# Antibody variants against a TfoX N-terminal domain-containing protein

Target, a TfoX N-terminal domain-containing protein: MATSKEGKDFILEQTSLLDCVTARPMMGEYLLYNDGLLFGGIYDERLLVKIVPENEKYNMEEVIPYKGAKPMYHLEETWNRELVRDIILDTCKGLPINTKK

Starting antibody Fv, with heavy (H:) and light (L:) chains each numbered sequentially: VH: QVQLVQSGAEVKKPGSSVKVSCKASGYTFTSEIIHWVRQAPGQGLEWIGVILPEIGMTAYNQKFKGRATITADKSTSTAYMELSSLRSEDTAVYYCARDELIIRSDAFNMGVWGQGTLVTVSS VL: QIQLTQSPSSLSASVGDRVTITCSASSSDLDLYWYQQKPGKAPKAWIYKASNLLSGVPSRFSGSGSGTDYTLTISSLQPEDFATYYCQQDDTTSLTFGGGTKVEIK

Structure prediction before any mutation:
Amino acid sequence: MATSKEGKDFILEQTSLLDCVTARPMMGEYLLYNDGLLFGGIYDERLLVKIVPENEKYNMEEVIPYKGAKPMYHLEETWNRELVRDIILDTCKGLPINTKK
Amino acid sequence: QVQLVQSGAEVKKPGSSVKVSCKASGYTFTSEIIHWVRQAPGQGLEWIGVILPEIGMTAYNQKFKGRATITADKSTSTAYMELSSLRSEDTAVYYCARDELIIRSDAFNMGVWGQGTLVTVSS
Amino acid sequence: QIQLTQSPSSLSASVGDRVTITCSASSSDLDLYWYQQKPGKAPKAWIYKASNLLSGVPSRFSGSGSGTDYTLTISSLQPEDFATYYCQQDDTTSLTFGGGTKVEIK
Repeated sequence: MATSKEGKDFILEQTSLLDCVTARPMMGEYLLYNDGLLFGGIYDERLLVKIVPENEKYNMEEVIPYKGAKPMYHLEETWNRELVRDIILDTCKGLPINTKK
Repeated sequence: QVQLVQSGAEVKKPGSSVKVSCKASGYTFTSEIIHWVRQAPGQGLEWIGVILPEIGMTAYNQKFKGRATITADKSTSTAYMELSSLRSEDTAVYYCARDELIIRSDAFNMGVWGQGTLVTVSS
Repeated sequence: QIQLTQSPSSLSASVGDRVTITCSASSSDLDLYWYQQKPGKAPKAWIYKASNLLSGVPSRFSGSGSGTDYTLTISSLQPEDFATYYCQQDDTTSLTFGGGTKVEIK
């Protein structure tokens, strides 16, 4: 489907407890980075994060963001900014870190 | 250091296809967007499309949709751009470029470029 | 699709001159970037978000503008500044480059 600029702005606002979350437009959707680390995206107005062992404890629904993609976790409780922060940080813990800045 | 190294120059006949490679090193290939841009002799820059190698997600300039195919091979850290049904106006230098987050900003640009691949289409 | 019109398409200037080039967009609400390209070389990122210089870009360069009208200014042209400059926009679906402005030595 697609994500509106307004939907992207709303979701970024819900990440405001983190200083360095950025969105990169791509194909009518958005890729999301925390301090340069790609952790998820916004697909059809939904905040999705990569599946890692560190975020399994949150019991999020698995969704396929678009045809042929790997499953991601749907972070539904976007109004809970502390939870959003915690999930993003735990997601980033489980991801490989870019070794060159 | 971050580096993009492209395949060598090619001479092609009208109606054929070309596949240009772009081998990445010095970073985690799968997590960064790769763009393809071309420049015909004496002309400006023209964006072809983009791939996120981790998931194979692509986007294309509508001008090239149906003729351009952008792919990635994670095992070799290599992106590819294939252009089919070549015409003389497809003669150009083809560049790959990595999207780069400008640290402590909310901006991305094409910060790392390959050396370019000249594709000549002539009969 | 957003169109970017650069003006002039080329110009001749002397070392020390103040140079201004423009980029007009067919639509507003976009992020505007500038690239510098020398003959035979890949482009280099130069200015991001209209006015912010990339690391290593000399302070004689500045960018300004918003909405549909943007400028790149070189306050005192140096020999290494002779190049072609491209504006580029990024929206949610595609990227577009301007036609370029070639800055030549007089």

All structures and binding effects described here were predicted, and none was measured.

## Candidate 1

With H:F108Q, binding to the target was predicted to be poorer. In CDR-H3, H:Phe108 had rested against target Arg24 and Tyr33, whereas the glutamine variant could not be placed reliably. A flat ring probably suited those neighbours better than a flexible amide did.

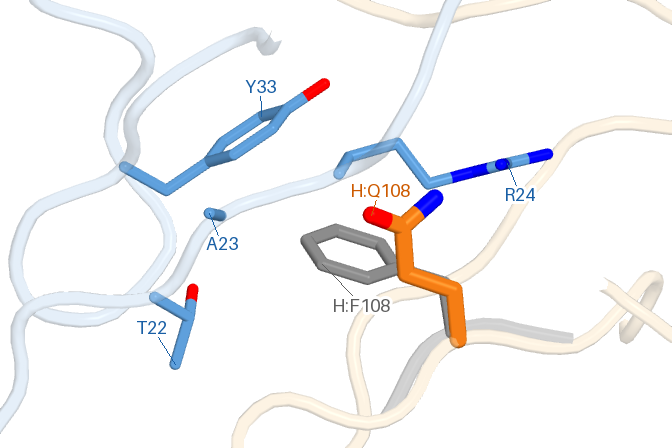
H:F108Q laid onto the earlier pose, with the old side chain gray, the new one orange, and target Thr22, Ala23, Arg24 and Tyr33 blue. The close-ups each come from a single predicted structure, whose polar contacts are dashed; the discussion ignores those that don't recur across predictions.

## Candidate 2

Against the running best, H:D99W + H:D106T gave weaker predicted binding. H:Asp99 had formed a salt bridge with target Arg24, while H:Asp106 only grazed target Thr22. No dependable pose emerged. The lost charge pair seemed the likelier cause, although the swaps were not separated.

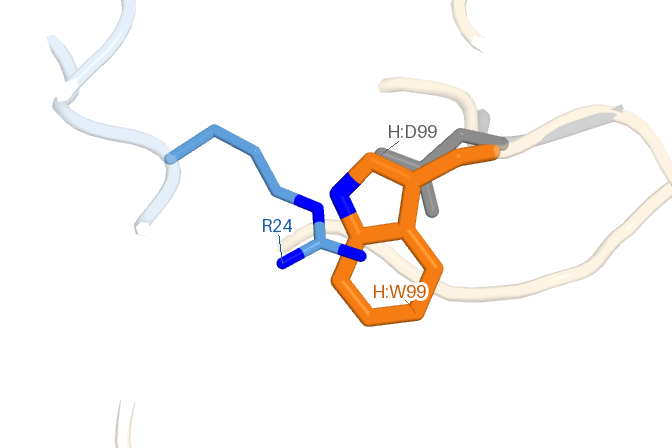
H:D99W laid onto the earlier pose beside target Arg24.

## Candidate 3

Following H:V50Y + H:I55D, the modelled complex was more stable, and this became the running best. In CDR-H2, H:Val50 had scarcely reached target Met26; tyrosine packed against it and hydrogen-bonded to the target Met27 backbone. H:Asp55 replaced isoleucine's packing against target Tyr66 with a hydrogen bond.

Elsewhere, the H:Ser31 backbone gained a hydrogen bond to target Tyr33, H:Ile33 met target Arg24, and H:Glu54 stopped packing against target Lys50. Neither swap could be credited alone.

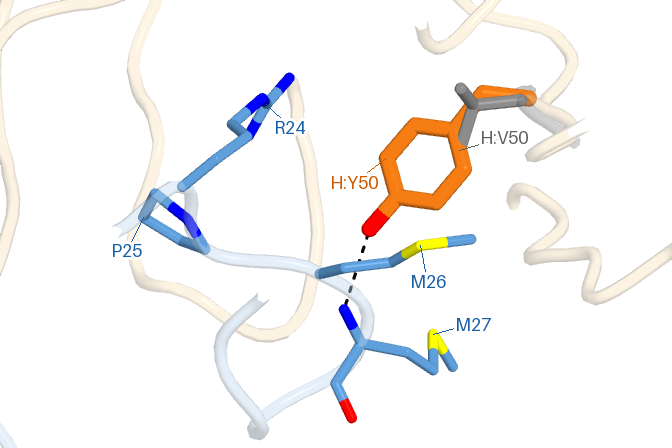
H:V50Y with target Arg24, Pro25, Met26 and Met27.

## Candidate 4

The L:D29E swap was about neutral for predicted affinity and was not kept. Neither acid at this CDR-L1 position made lasting contact with the target, so the extra length presumably mattered little.

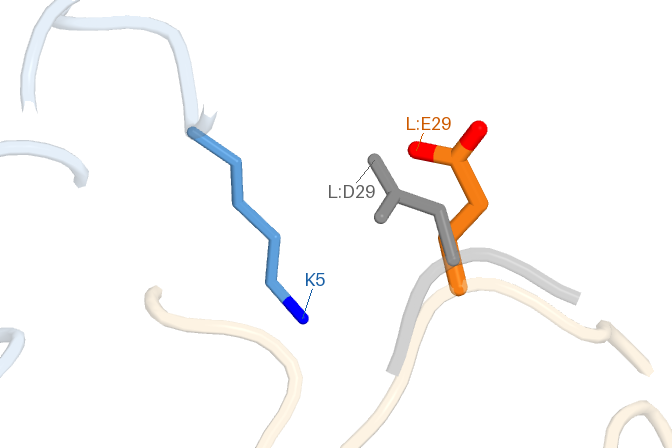
L:D29E with target Lys5.

## Candidate 5

Predicted binding with H:S105I + H:F108E worsened sharply. H:Ser105 had only brushed target Thr22, but H:Phe108 had packed against target Arg24 and Tyr33. The variant's placement was uncertain. Losing the ring plausibly hurt again, though the isoleucine may have contributed.

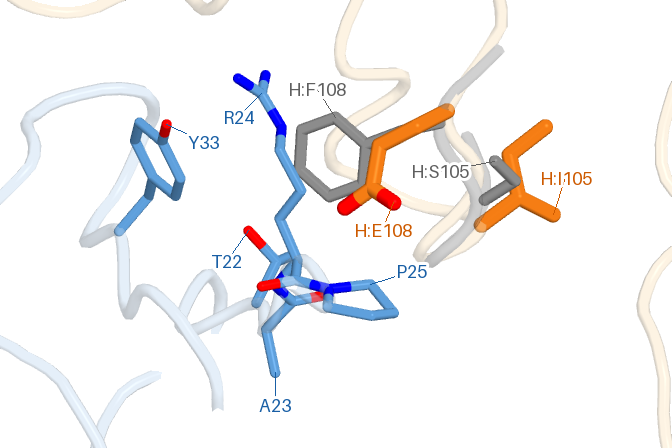
H:S105I + H:F108E with target Thr22, Arg24 and Tyr33.

## Candidate 6

With H:D106N + L:T92V, binding was expected to be comparable, and the running best stood. The slight contact at H:106 shifted from target Ala23 to Val21 and Thr22. In CDR-L3, L:Val92 kept threonine's packing against target Pro25 and added Gly28, but lost the backbone hydrogen bonds to target Met27 and Gly28. These changes may have offset each other.

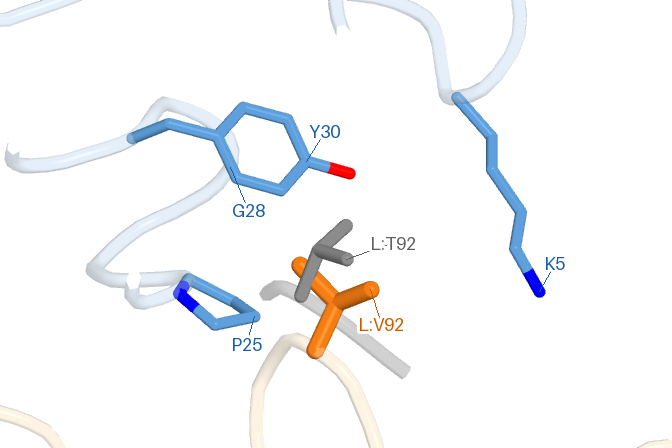
L:T92V with target Lys5, Pro25, Gly28 and Tyr30.

## Candidate 7

Compared with the running best, H:G26L + H:Y50I was predicted to be roughly equivalent and was not retained. In CDR-H1, H:Leu26 just reached target Lys100, where glycine had made no steady contact. H:Ile50 still packed against target Met26 but lacked the hydrogen bond to Met27. That bond therefore looked dispensable, unless the leucine compensated.

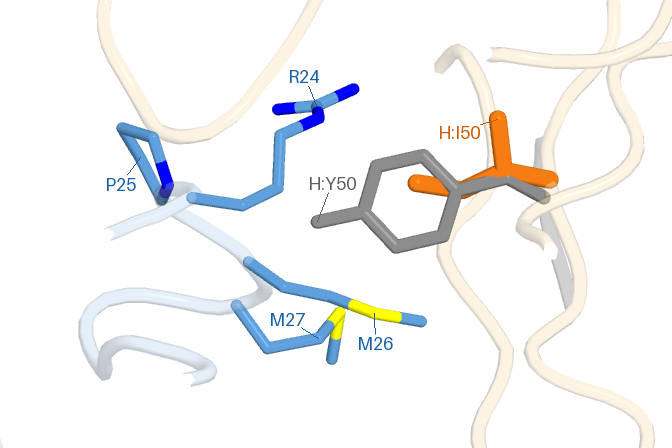
H:Y50I with target Arg24 through Met27.

## Candidate 8

Following H:D99N, the computed complex was less stable. H:Asp99 had both packed against and salt-bridged target Arg24, and the variant had no trustworthy pose. Because asparagine is nearly the same size but neutral, the result pointed to charge.

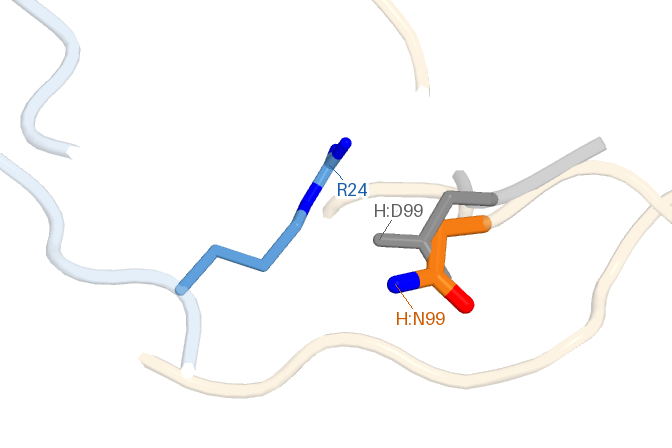
H:D99N beside target Arg24.

## Candidate 9

The L:D90E swap enhanced predicted affinity and joined the running best. Both acids at this CDR-L3 position formed a salt bridge with target Arg24. Meanwhile, L:Thr92 lost its packing against target Pro25 and its backbone hydrogen bond with target Met27. Glutamate's reach may have allowed better bridge geometry, but the contacts alone did not explain the gain.

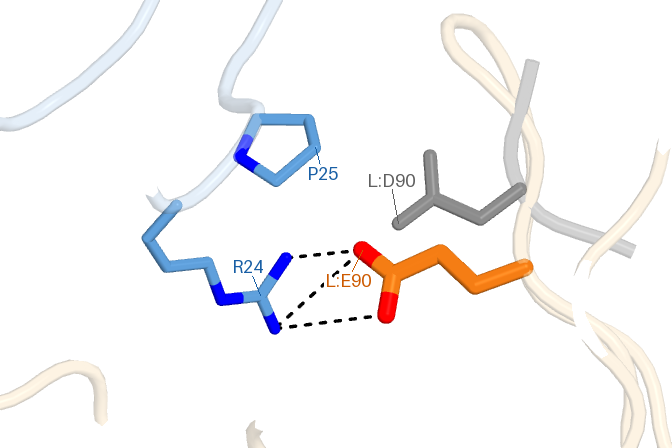
L:D90E with target Arg24 and Pro25.

## Candidate 10

Predicted binding with H:I51L held about level, and the swap was not carried forward. Both isomers merely skimmed target Met26, suggesting that this CDR-H2 side chain contributed little directly.

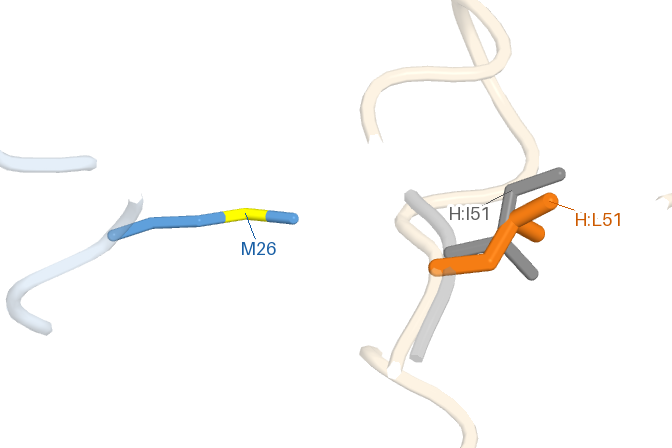
H:I51L beside target Met26.

## Candidate 11

With H:L52K, binding was expected to be far poorer. H:Leu52 of CDR-H2 had sat on the hydrophobic patch of target Met26, Leu31 and Leu38. The lysine variant found no convincing pose, probably because burying a charge among nonpolar side chains is costly.

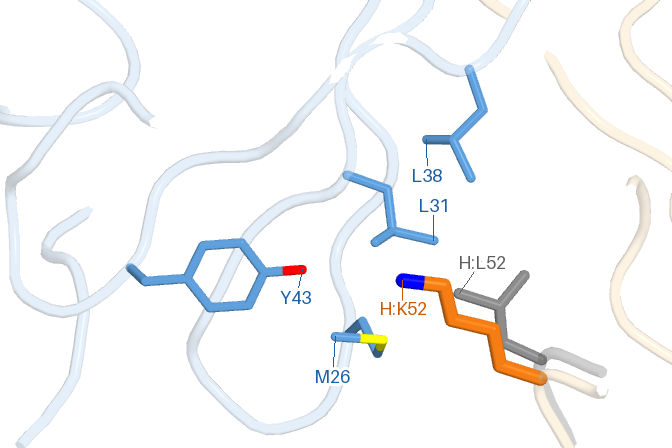
H:L52K with target Met26, Leu31, Leu38 and Tyr43.

## Candidate 12

Against a running best that now carried L:Glu90, H:D99N gave much weaker predicted binding. This time asparagine could be placed, packing against target Arg24 and hydrogen-bonding to it. H:Tyr50 gained a bond to the target Met27 backbone, while H:Ser31 lost its packing against target Leu38. A neutral hydrogen bond apparently could not replace aspartate's salt bridge.

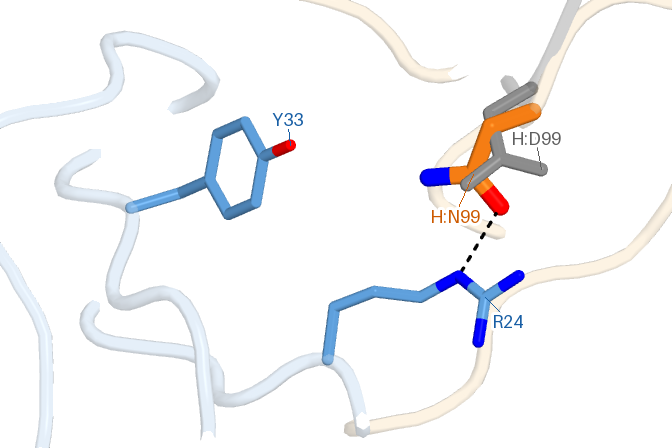
H:D99N with target Arg24 and Tyr33.

## Candidate 13

Following H:L101T, the modelled complex was less stable. Both residues at this CDR-H3 position lay against target Thr22, so the contacts left the loss unexplained. The smaller, more polar threonine may have buried less nonpolar surface.

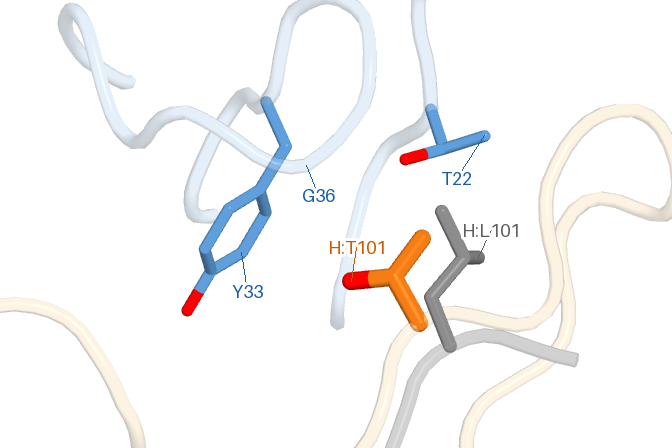
H:L101T with target Thr22, Tyr33 and Gly36.

## Candidate 14

The H:I33Y + H:I51L swaps greatly reduced predicted affinity. In CDR-H1, H:Tyr33 kept isoleucine's contacts with target Arg24, Met26 and Leu31 and added a hydrogen bond to the target Pro25 backbone. However, H:Tyr50 and H:Leu52 stopped packing against target Met26, H:Leu52 also left target Leu38, and H:51 lost its faint contact. Since H:I51L alone had been neutral, the bulky tyrosine was the likely cause, perhaps by propping CDR-H2 away from the target.

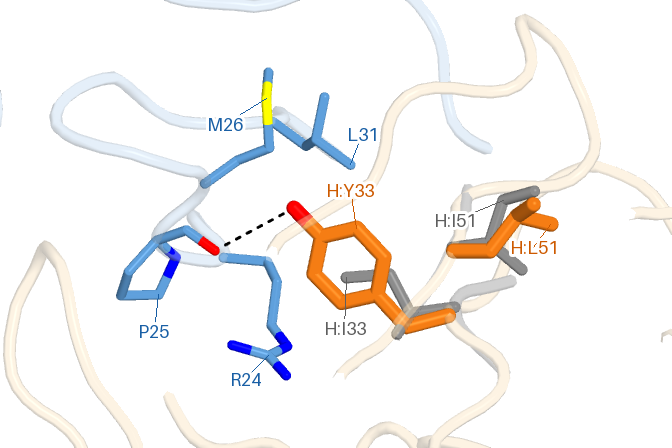
H:I33Y + H:I51L with target Arg24, Pro25, Met26 and Leu31.

## Candidate 15

Computed binding with H:D106Q held roughly steady, leaving the running best unchanged. Aspartate had only grazed target Thr22 and Ala23, while glutamine packed against Thr22 and hydrogen-bonded to the target Val21 backbone. The cost of ordering a longer side chain may have cancelled any benefit.

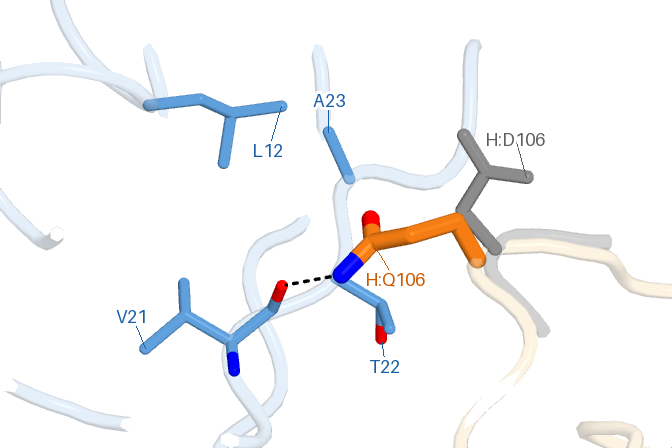
H:D106Q with target Leu12, Val21, Thr22 and Ala23.

## Candidate 16

With H:I33L, binding was predicted to be better, and the swap was kept. Isoleucine had touched target Arg24, Met26 and Leu31, whereas leucine retained only Arg24. H:Leu52 also lost target Met26, but H:Glu32 gained a hydrogen bond to target Asn98. The different branching perhaps let CDR-H1 settle more comfortably, though the contacts gave no clear explanation.

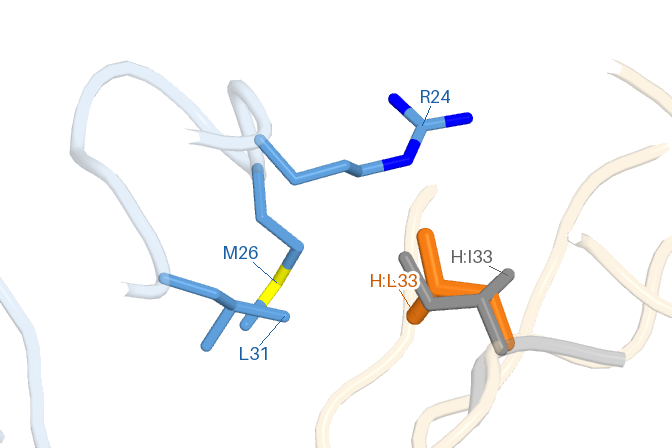
H:I33L with target Arg24, Met26 and Leu31.

## Candidate 17

Relative to the running best, H:F108D gave weaker predicted binding. Phenylalanine had covered target Thr22, Arg24 and Tyr33. Aspartate instead formed a salt bridge with Arg24, and the antibody adopted a different pose. Another acid near that arginine seemed a poor exchange for the ring's broad packing.

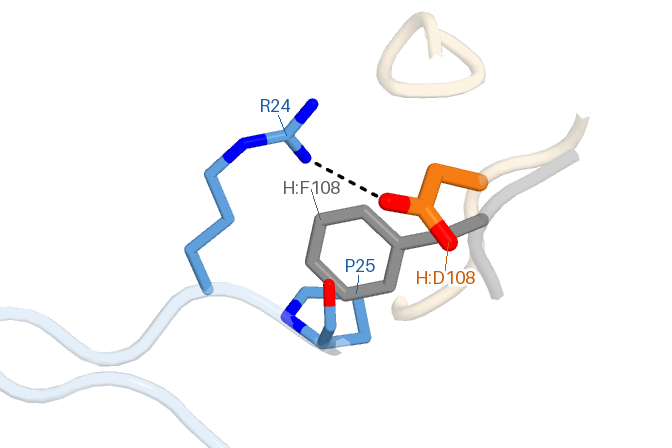
H:F108D with target Arg24 and Pro25, the old binder laid onto the new pose.

## Candidate 18

Following H:D99L, the predicted complex was far less stable. Leucine lay against target Arg24 but could not pair with its charge. H:Leu52 regained target Met26, while H:Glu32 lost its bond to target Asn98 and H:Ala59 lost target Met27. As with the other replacements here, the missing carboxylate was the simplest explanation.

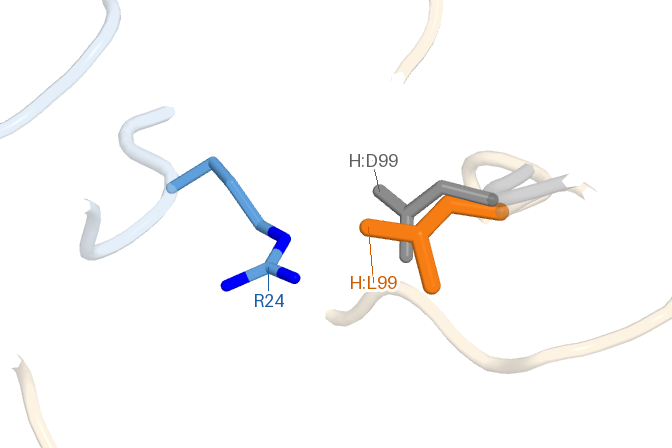
H:D99L beside target Arg24.

## The overall best

Candidate 16 was the overall best, carrying H:I33L + H:V50Y + H:I55D + L:D90E. Its predicted binding was far better than that of the starting design, and its interface was modelled with confidence.

Final sequence: VH: QVQLVQSGAEVKKPGSSVKVSCKASGYTFTSELIHWVRQAPGQGLEWIGYILPEDGMTAYNQKFKGRATITADKSTSTAYMELSSLRSEDTAVYYCARDELIIRSDAFNMGVWGQGTLVTVSS VL: QIQLTQSPSSLSASVGDRVTITCSASSSDLDLYWYQQKPGKAPKAWIYKASNLLSGVPSRFSGSGSGTDYTLTISSLQPEDFATYYCQQEDTTSLTFGGGTKVEIK

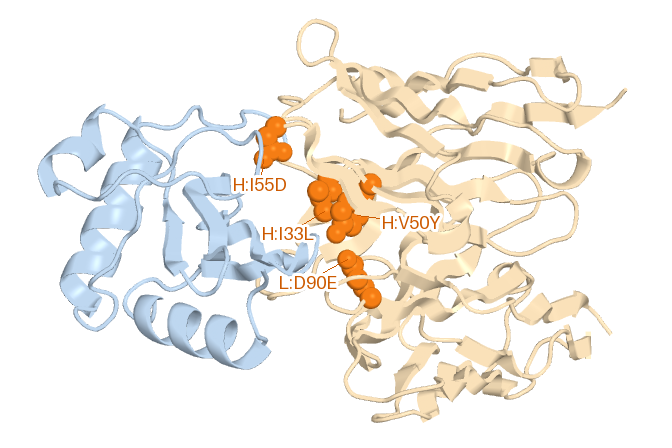
The whole final complex, with the target pale blue, the binder pale orange and side chains differing from the start as orange spheres.

## What this target wants from a binder

The predictions favored surrounding target Arg24 with both charge and packing. Aspartate at H:99 and glutamate at L:90 supplied the salt bridges, while H:Phe108 and H:Leu33 lay against the arginine. Nearby, leucine was preferred to threonine at H:101, against target Thr22.

They also favored nonpolar cover for the hydrophobic patch, with H:Leu52 on target Leu31 and Leu38, and tyrosine or possibly isoleucine at H:50 on target Met26. H:Asp55 offered a hydrogen bond to target Tyr66, though its own contribution was never isolated. H:Met57 packed against target Met26, Met27 and Tyr66, and H:Glu54 paired with target Lys50, but neither was varied.

The predictions argued against neutralizing H:99, trading the H:108 ring for a polar or acidic side chain, placing lysine at H:52 and, probably, crowding H:33 with an aromatic ring. Conservative swaps at L:29, H:51 and H:106 appeared to be tolerated, and an added hydrogen bond did not by itself mean better predicted binding.